A binder for this site on an archaeal KH domain-containing protein has a mixed surface to cover. Small hydrophobic side chains lie among long, charged ones, and the site spans helices, strands and a glycine-containing loop. The chemical problem is to bury the greasy parts without stranding polar groups away from water or a partner.

The target sequence: MKAPICNVCLKSDVLCSKCEEKLENGEISELEIEVSRTLKDLSSEYGSLRDSEILHVYDTENVVIIVTAEGDGAKVVGRSGEIVKKVAEEIDKSIRVVERSKDDRDVIKGLLSPAEVQSINTVFSPEGEYKKVVVSDEYEGKINLSEDEFEEIIEEITGTKYELSFE

The starting binder, a nanobody: QVQLVESGGGLVQPGGSLRLSCAASGFDFGFYVDNWVRQPPGKGLEWVSGIYSVGGWTTYADSVEGRFTIIRDNDKKMVYLQMTSLKTEDTAVYYCARYDLFNPSGGKYHEGQGTQVTVSS

Here is the predicted structure of the unmutated complex.
Amino acid sequence: MKAPICNVCLKSDVLCSKCEEKLENGEISELEIEVSRTLKDLSSEYGSLRDSEILHVYDTENVVIIVTAEGDGAKVVGRSGEIVKKVAEEIDKSIRVVERSKDDRDVIKGLLSPAEVQSINTVFSPEGEYKKVVVSDEYEGKINLSEDEFEEIIEEITGTKYELSFE
Amino acid sequence: QVQLVESGGGLVQPGGSLRLSCAASGFDFGFYVDNWVRQPPGKGLEWVSGIYSVGGWTTYADSVEGRFTIIRDNDKKMVYLQMTSLKTEDTAVYYCARYDLFNPSGGKYHEGQGTQVTVSS
């Protein structure tokens, strides 16, 4: 299992100097460490976790988002959702698992579920370019991730500025 | 509240095919795992198959892999279990179940009332 902290720190109660520095400068969070260690502990019982990679863990107002490498989402969810159930019980918060693929659309759809993405358009302005993610206005207020949370997270994952629009 | 209603059960001969349907209704936030679970006569519940609401990932019990296919239709809010090459051992009450990953207490489990599948010559 790969995670945002090194293998030694993943297996122990303490952080090495490199992982401690990452925590201090905001590259990783306390929640990321807790979730990564919880999943590592569960990997002794659930073999699907042993070859999975956790890329990021984001804390949001309503949900904790676990971002996996492409193809690893199912390995973290588990049969019938049993792995994420145990993680959610441990952290006492709702969980969503999404995969990072080469196509930004896939992670955007994962973050905005159940909303259907209608289009992604490049917008050119004097301040620069960004991409507008268009979702039907019937989903306004039905996405359990705020516009600001979505825009911050997707930029961190992809390196691309996206704005959410309801039309 | 999510409500799940199974249908499509019946009597089939060994080697036959059957398609179970699960209609989902009510409000959801799109973070769930849908499952088929079955209870053979005189036995406890046995997990059959699962599908994740995002990404369409599927899993199967070893006993049904290659014979059963779980399918989601998000537009119709339906989950299906396509069963082929049925065996007498597949005789059970089949339940559609949803694990709602949105709730902080480890999800909220929803299940229907079940549909009977009987595989007999």

Numbering runs sequentially along each chain, not by an antibody scheme. Every structure and outcome here is computed, and no binding has been measured.

In the starting model, the binder's CDR1 loop sets Phe31 against target Arg96. From CDR2, Tyr52 and Trp57 meet around target Val77, while CDR3 runs past target Val84, Lys85 and Ser94. Each new design applies its swaps to the running best, initially this starting binder.

The first design combines p.Gly30Lys, p.Phe31Tyr and p.Tyr99Asn, which seem to diminish predicted affinity sharply. Beforehand, the Gly30 backbone hydrogen-bonds to target Ser113, Phe31 rests on target Arg96, and Tyr99 lies against target Lys85. Afterward, the binder cannot be placed reliably, and the blame cannot be assigned to any one swap.

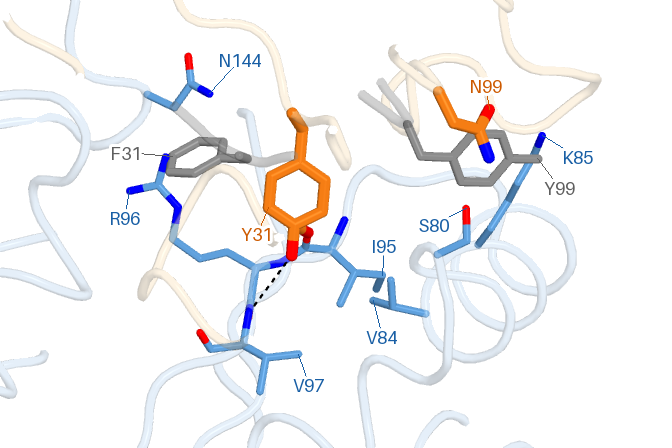
The p.Phe31Tyr and p.Tyr99Asn swaps, with old side chains gray, new ones orange, and target residues including Lys85 and Arg96 blue. Dashes in these pictures mark polar contacts in a single prediction; the text follows the consensus of the predictions, so the two can differ.

In CDR1, p.Phe29Leu is predicted to make the nanobody bind about as well as before. Phe29 leans on target Lys142, whereas leucine only grazes target Pro114 and Asn144, and the hydrogen bond from binder Gly30 to target Ser113 disappears. Those contacts appear dispensable, but with nothing gained, phenylalanine stays.

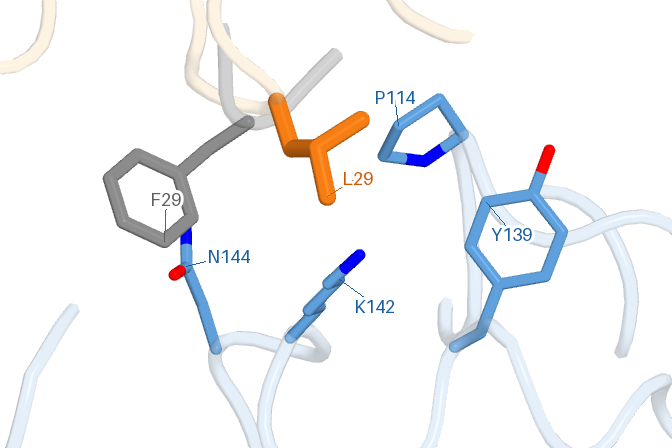
The p.Phe29Leu swap beside target Pro114, Lys142 and Asn144.

The binder is next changed by p.Phe31Leu and p.Val33Gln, and what follows for modelled binding is severe impairment. No dependable arrangement replaces the contacts of Phe31 with target Arg96 and of Val33 with target Ser80 and Gly81. Glutamine may be too long to sit against that loop, though its effect is not isolated.

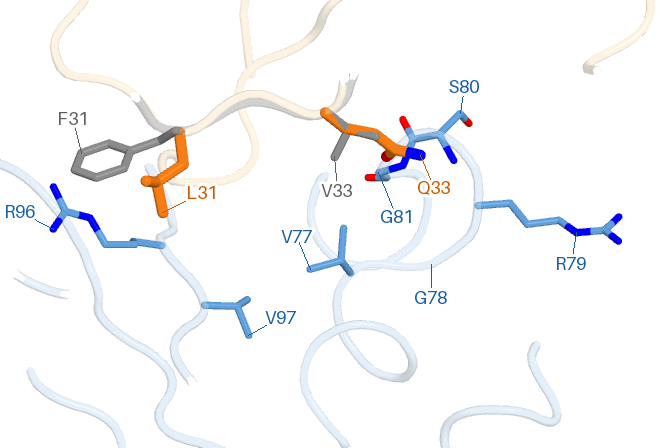
The p.Phe31Leu and p.Val33Gln swaps, overlaid on the earlier pose, with target Ser80, Gly81 and Arg96.

With p.Phe31Met, the computed complex seems more tightly bound. Methionine keeps the contact with target Arg96 and also reaches target Val63 and Asn144, perhaps because a flexible, unbranched chain can follow a surface that a rigid ring cannot. Binder Gly30 again loses its hydrogen bond to target Ser113. This design becomes the running best.

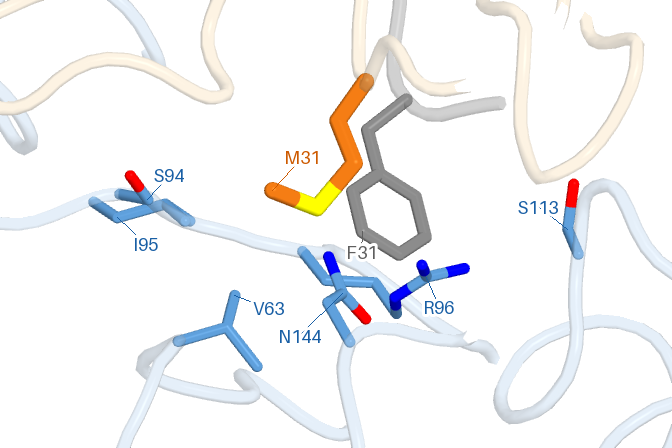
The p.Phe31Met swap among target Val63, Arg96 and Asn144.

In CDR2, p.Val54Thr is expected to strongly disfavor complex formation. Val54 nestles against target Arg96, Gly110 and Ser113, but the threonine design has no convincing placement. The side chains are nearly the same shape, so the likely cost is putting a hydroxyl, which needs a partner, where a methyl sat.

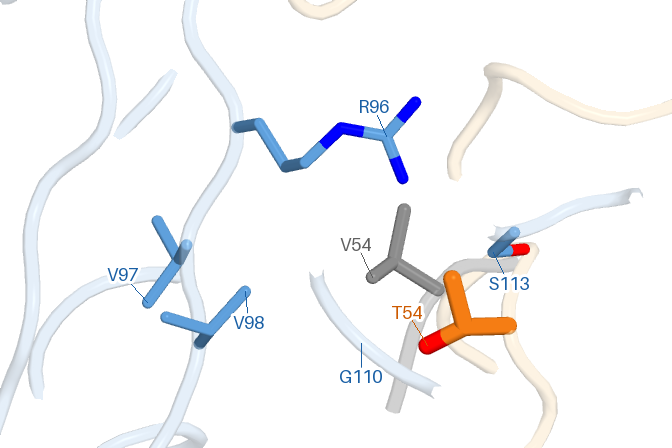
The p.Val54Thr swap, overlaid on the earlier pose, with target Arg96, Gly110 and Ser113.

Together, p.Ser53Asp and p.Leu101Phe seem to lower predicted affinity greatly. Asp53 hydrogen-bonds to target Ser113, which serine only brushed. Phe101 keeps leucine's contact with target Val84 and adds a backbone hydrogen bond to target Ser94. However, binder Tyr52 stops packing against target Val97, so the new bonds may come at the expense of a more valuable fit.

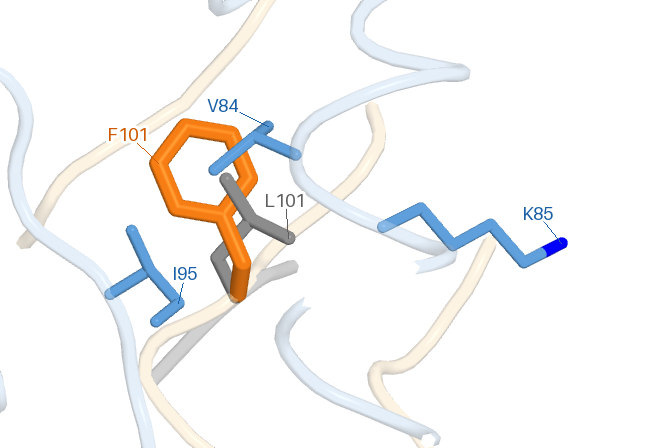
The p.Leu101Phe swap beside target Val84, Lys85 and Ile95.

On its own, p.Tyr52Ile is predicted to make the nanobody bind far worse. Tyr52 covers target Val77 and Val97 and hydrogen-bonds to the Val97 backbone. With isoleucine, the docking becomes uncertain. A shorter side chain with no hydroxyl presumably cannot both cover the hydrophobic patch and satisfy the strand's polar backbone.

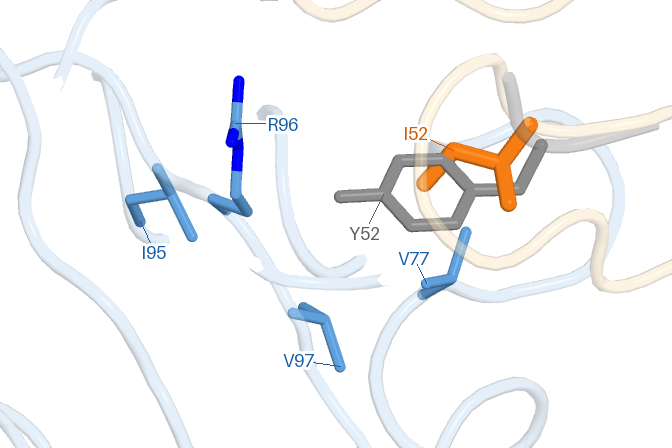
The p.Tyr52Ile swap facing target Val77 and Val97.

Another design brings in p.Phe29Leu, p.Val54Phe and p.Trp57Phe, and the computed result is a large loss of binding. In the running best, Phe29 touches target Lys142, Val54 sits by target Gly110, and Trp57 spreads across target Gly73, Ala74, Val77 and Val97 through Glu99. The variant yields no trustworthy complex. Crowding by a ring at binder position 54 is one possible cause.

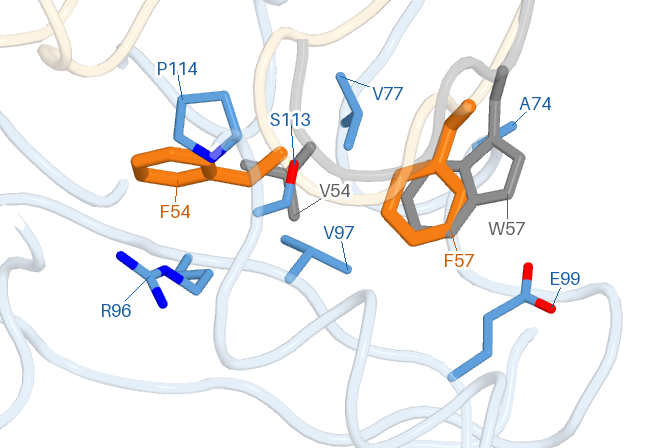
The p.Trp57Phe and p.Val54Phe swaps with target Ala74, Val77, Arg96 and Ser113.

With p.Val33Asn and p.Ser53Gln, the modelled complex seems much more loosely bound. Val33 had rested on target Ser80 and Gly81, with Ser53 just reaching target Ser113, and now no clear binding mode emerges. Burying an unpartnered amide could be costly at either position.

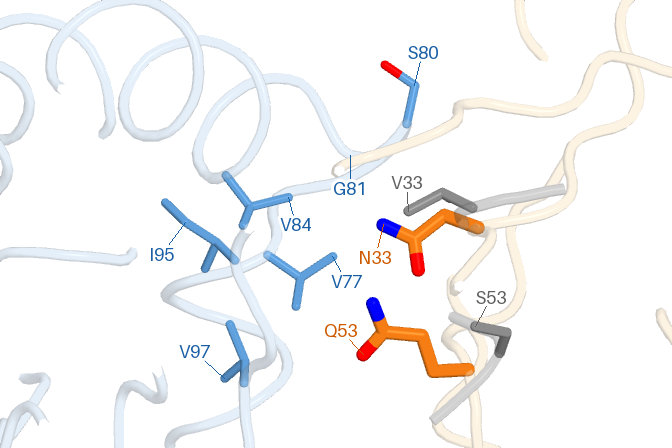
The p.Val33Asn and p.Ser53Gln swaps, overlaid on the earlier pose, with target Val77, Ser80 and Gly81.

Pairing p.Met31Asp with p.Trp57Phe likely favors complex formation, according to the prediction. Asp31 trades methionine's broad packing for a salt bridge with target Arg96, a natural partner for a carboxylate. Phe57 retains most of tryptophan's footprint, though not target Val77, and binder Thr59 loses contact with target Arg79. Either swap could supply the gain, and both enter the running best.

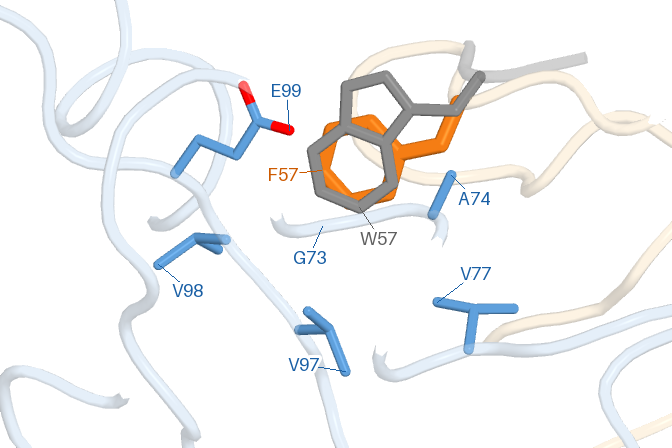
The p.Trp57Phe swap against target Gly73, Ala74, Val97 and Glu99.

Back in CDR2, p.Val54Ser seems to diminish predicted affinity. Serine still touches target Arg96 but lets go of Gly110 and Ser113, while binder Phe29 regains target Lys142. As with threonine, the inference is that this spot prefers nonpolar bulk. The contacts do not explain why serine, tried in a different background, costs less.

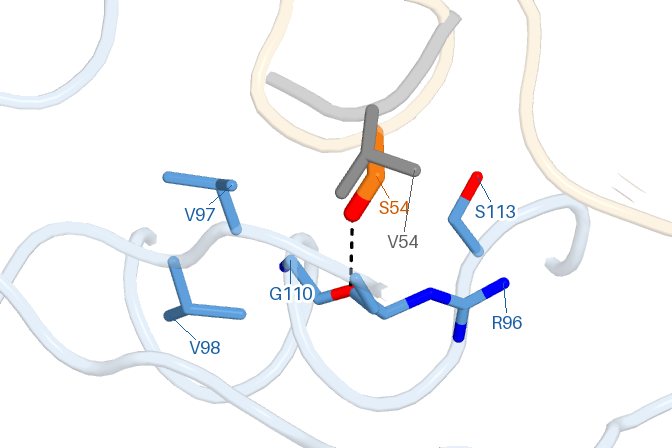
The p.Val54Ser swap near target Arg96, Gly110 and Ser113.

The trio p.Val33Ala, p.Val54His and p.Pro104Val is expected to make the nanobody bind much worse. The swaps disturb Val33 on target Ser80, Val54 beside target Gly110, and Pro104 on target Ala88, Asp92 and Lys93. The model cannot settle on a complex, so lost packing, added polarity and a looser CDR3 all remain candidate explanations.

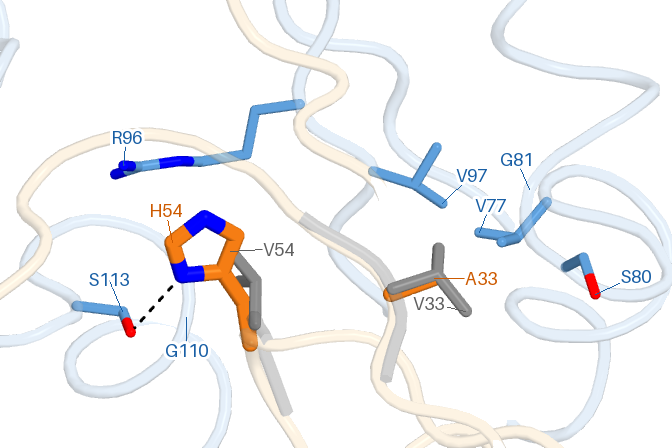
The p.Val54His and p.Val33Ala swaps with target Ser80, Arg96 and Gly110.

The binder then takes p.Gly50Trp, p.Val54Ile and p.Asn103Pro, and what follows is enhanced binding in the model. Gly50 had no lasting contact, whereas tryptophan spans target Ala74, Val77, Gly78, Arg79 and Ser80. Ile54 keeps valine's partners. Pro103 skims target Ser94 where asparagine had no consistent partner, and binder Phe102 exchanges its backbone hydrogen bond to that serine for packing. Filling empty space with Trp50 is an appealing explanation, but it is never tested alone. All three swaps are carried forward.

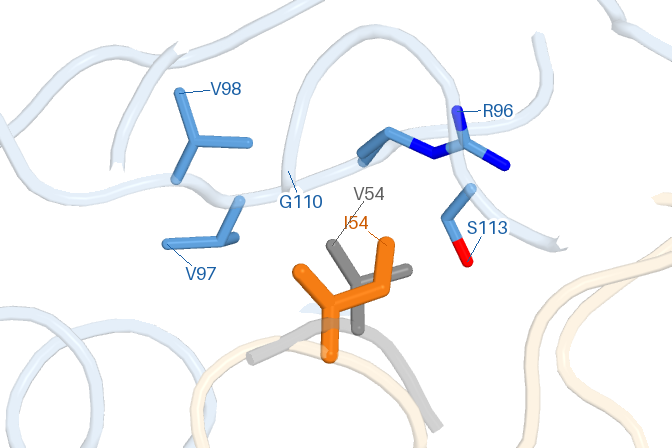
The p.Val54Ile swap near target Arg96, Gly110 and Ser113.

With p.Phe57Trp, a reversion, the predicted complex seems more loosely bound. Both rings touch target Gly73, Ala74, Val77 and Val97 through Glu99, so the contacts do not account for the difference. Perhaps the larger ring fits less comfortably now that binder Trp50 shares the patch. Phe57 stays.

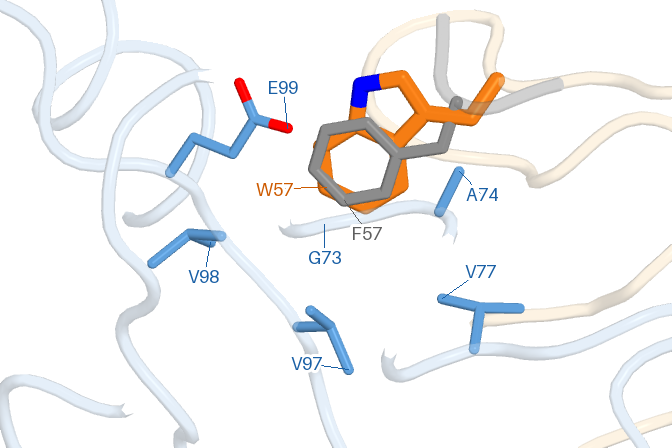
The p.Phe57Trp swap against target Ala74, Val77 and Val97.

Combining p.Phe27Leu and p.Asp31Gly is computed to disfavor complex formation heavily. Neither residue at binder position 27 engages the target steadily, but Gly31 gives up the salt bridge to target Arg96. Binder Phe57 also loses target Val98, and Pro104 loses target Ala88 and Asp92, although binder Trp47 gains a hydrogen bond to target Ser80. The missing charge pair is the obvious suspect, but either swap might reshape CDR1.

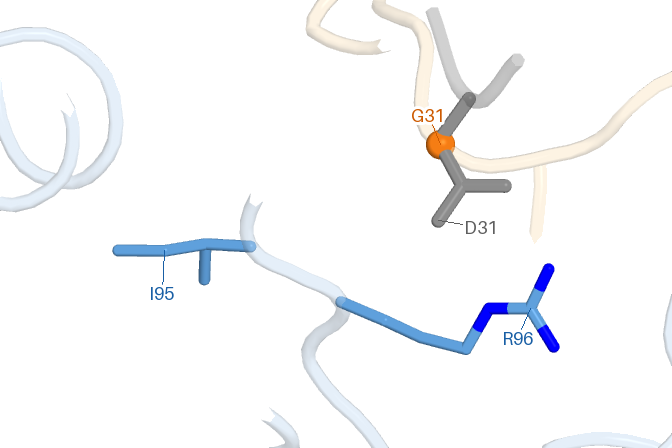
The p.Asp31Gly swap beside target Ile95 and Arg96.

In CDR3, p.Tyr99Asn seems to leave predicted affinity about intact. Tyrosine lies along target Lys85, while asparagine hydrogen-bonds to that lysine and to the backbone of target Ser80. Polar bonds apparently compensate for lost packing, which hints that this swap alone did not sink the first design, although the background differs. The running best keeps Tyr99.

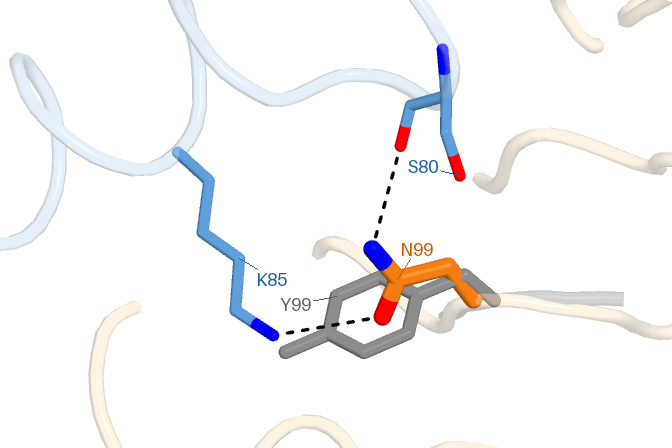
The p.Tyr99Asn swap with target Ser80 and Lys85.

The best design overall carries p.Phe31Asp, p.Gly50Trp, p.Val54Ile, p.Trp57Phe and p.Asn103Pro. It is predicted to bind far better than the start, with a confidently modelled interface.

Its sequence: QVQLVESGGGLVQPGGSLRLSCAASGFDFGDYVDNWVRQPPGKGLEWVSWIYSIGGFTTYADSVEGRFTIIRDNDKKMVYLQMTSLKTEDTAVYYCARYDLFPPSGGKYHEGQGTQVTVSS

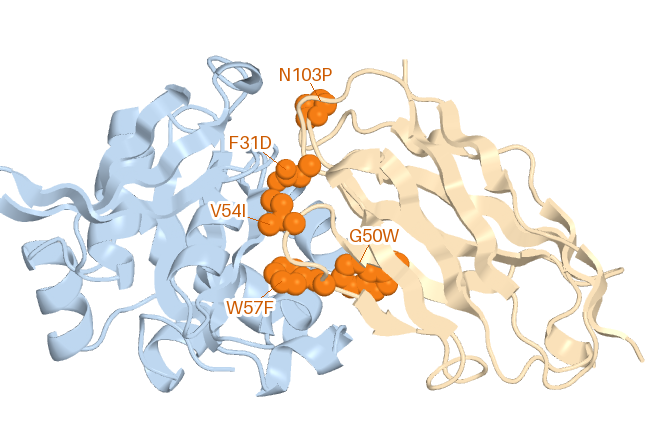
The whole final complex, with the target pale blue, the binder pale orange, and side chains that differ from the start as orange spheres.

The predictions favor an aromatic cluster over the target's Ala74, Val77 and Val97 patch. On the binder, that means Tyr52 with its hydrogen bond to the target backbone, Trp50 extending to the neighboring loop, and, alongside Trp50, phenylalanine rather than tryptophan at 57. Around target Arg96, they favor a compact hydrophobic residue, valine or isoleucine, at binder position 54. At binder position 31, methionine beats phenylalanine, and the best design uses a salt-bridging aspartate. Binder Val33, Leu101 and Pro104 complete the packing, while position 29 tolerates leucine and position 99 accepts either tyrosine or asparagine.

The clearest things to avoid in the binder, by these predictions, are a small polar residue at 54 and isoleucine in place of Tyr52. Rings at 54, glycine at 31, larger polar residues at 53 and replacements for Val33 also deserve caution, though each fares badly only in designs that carry other swaps too.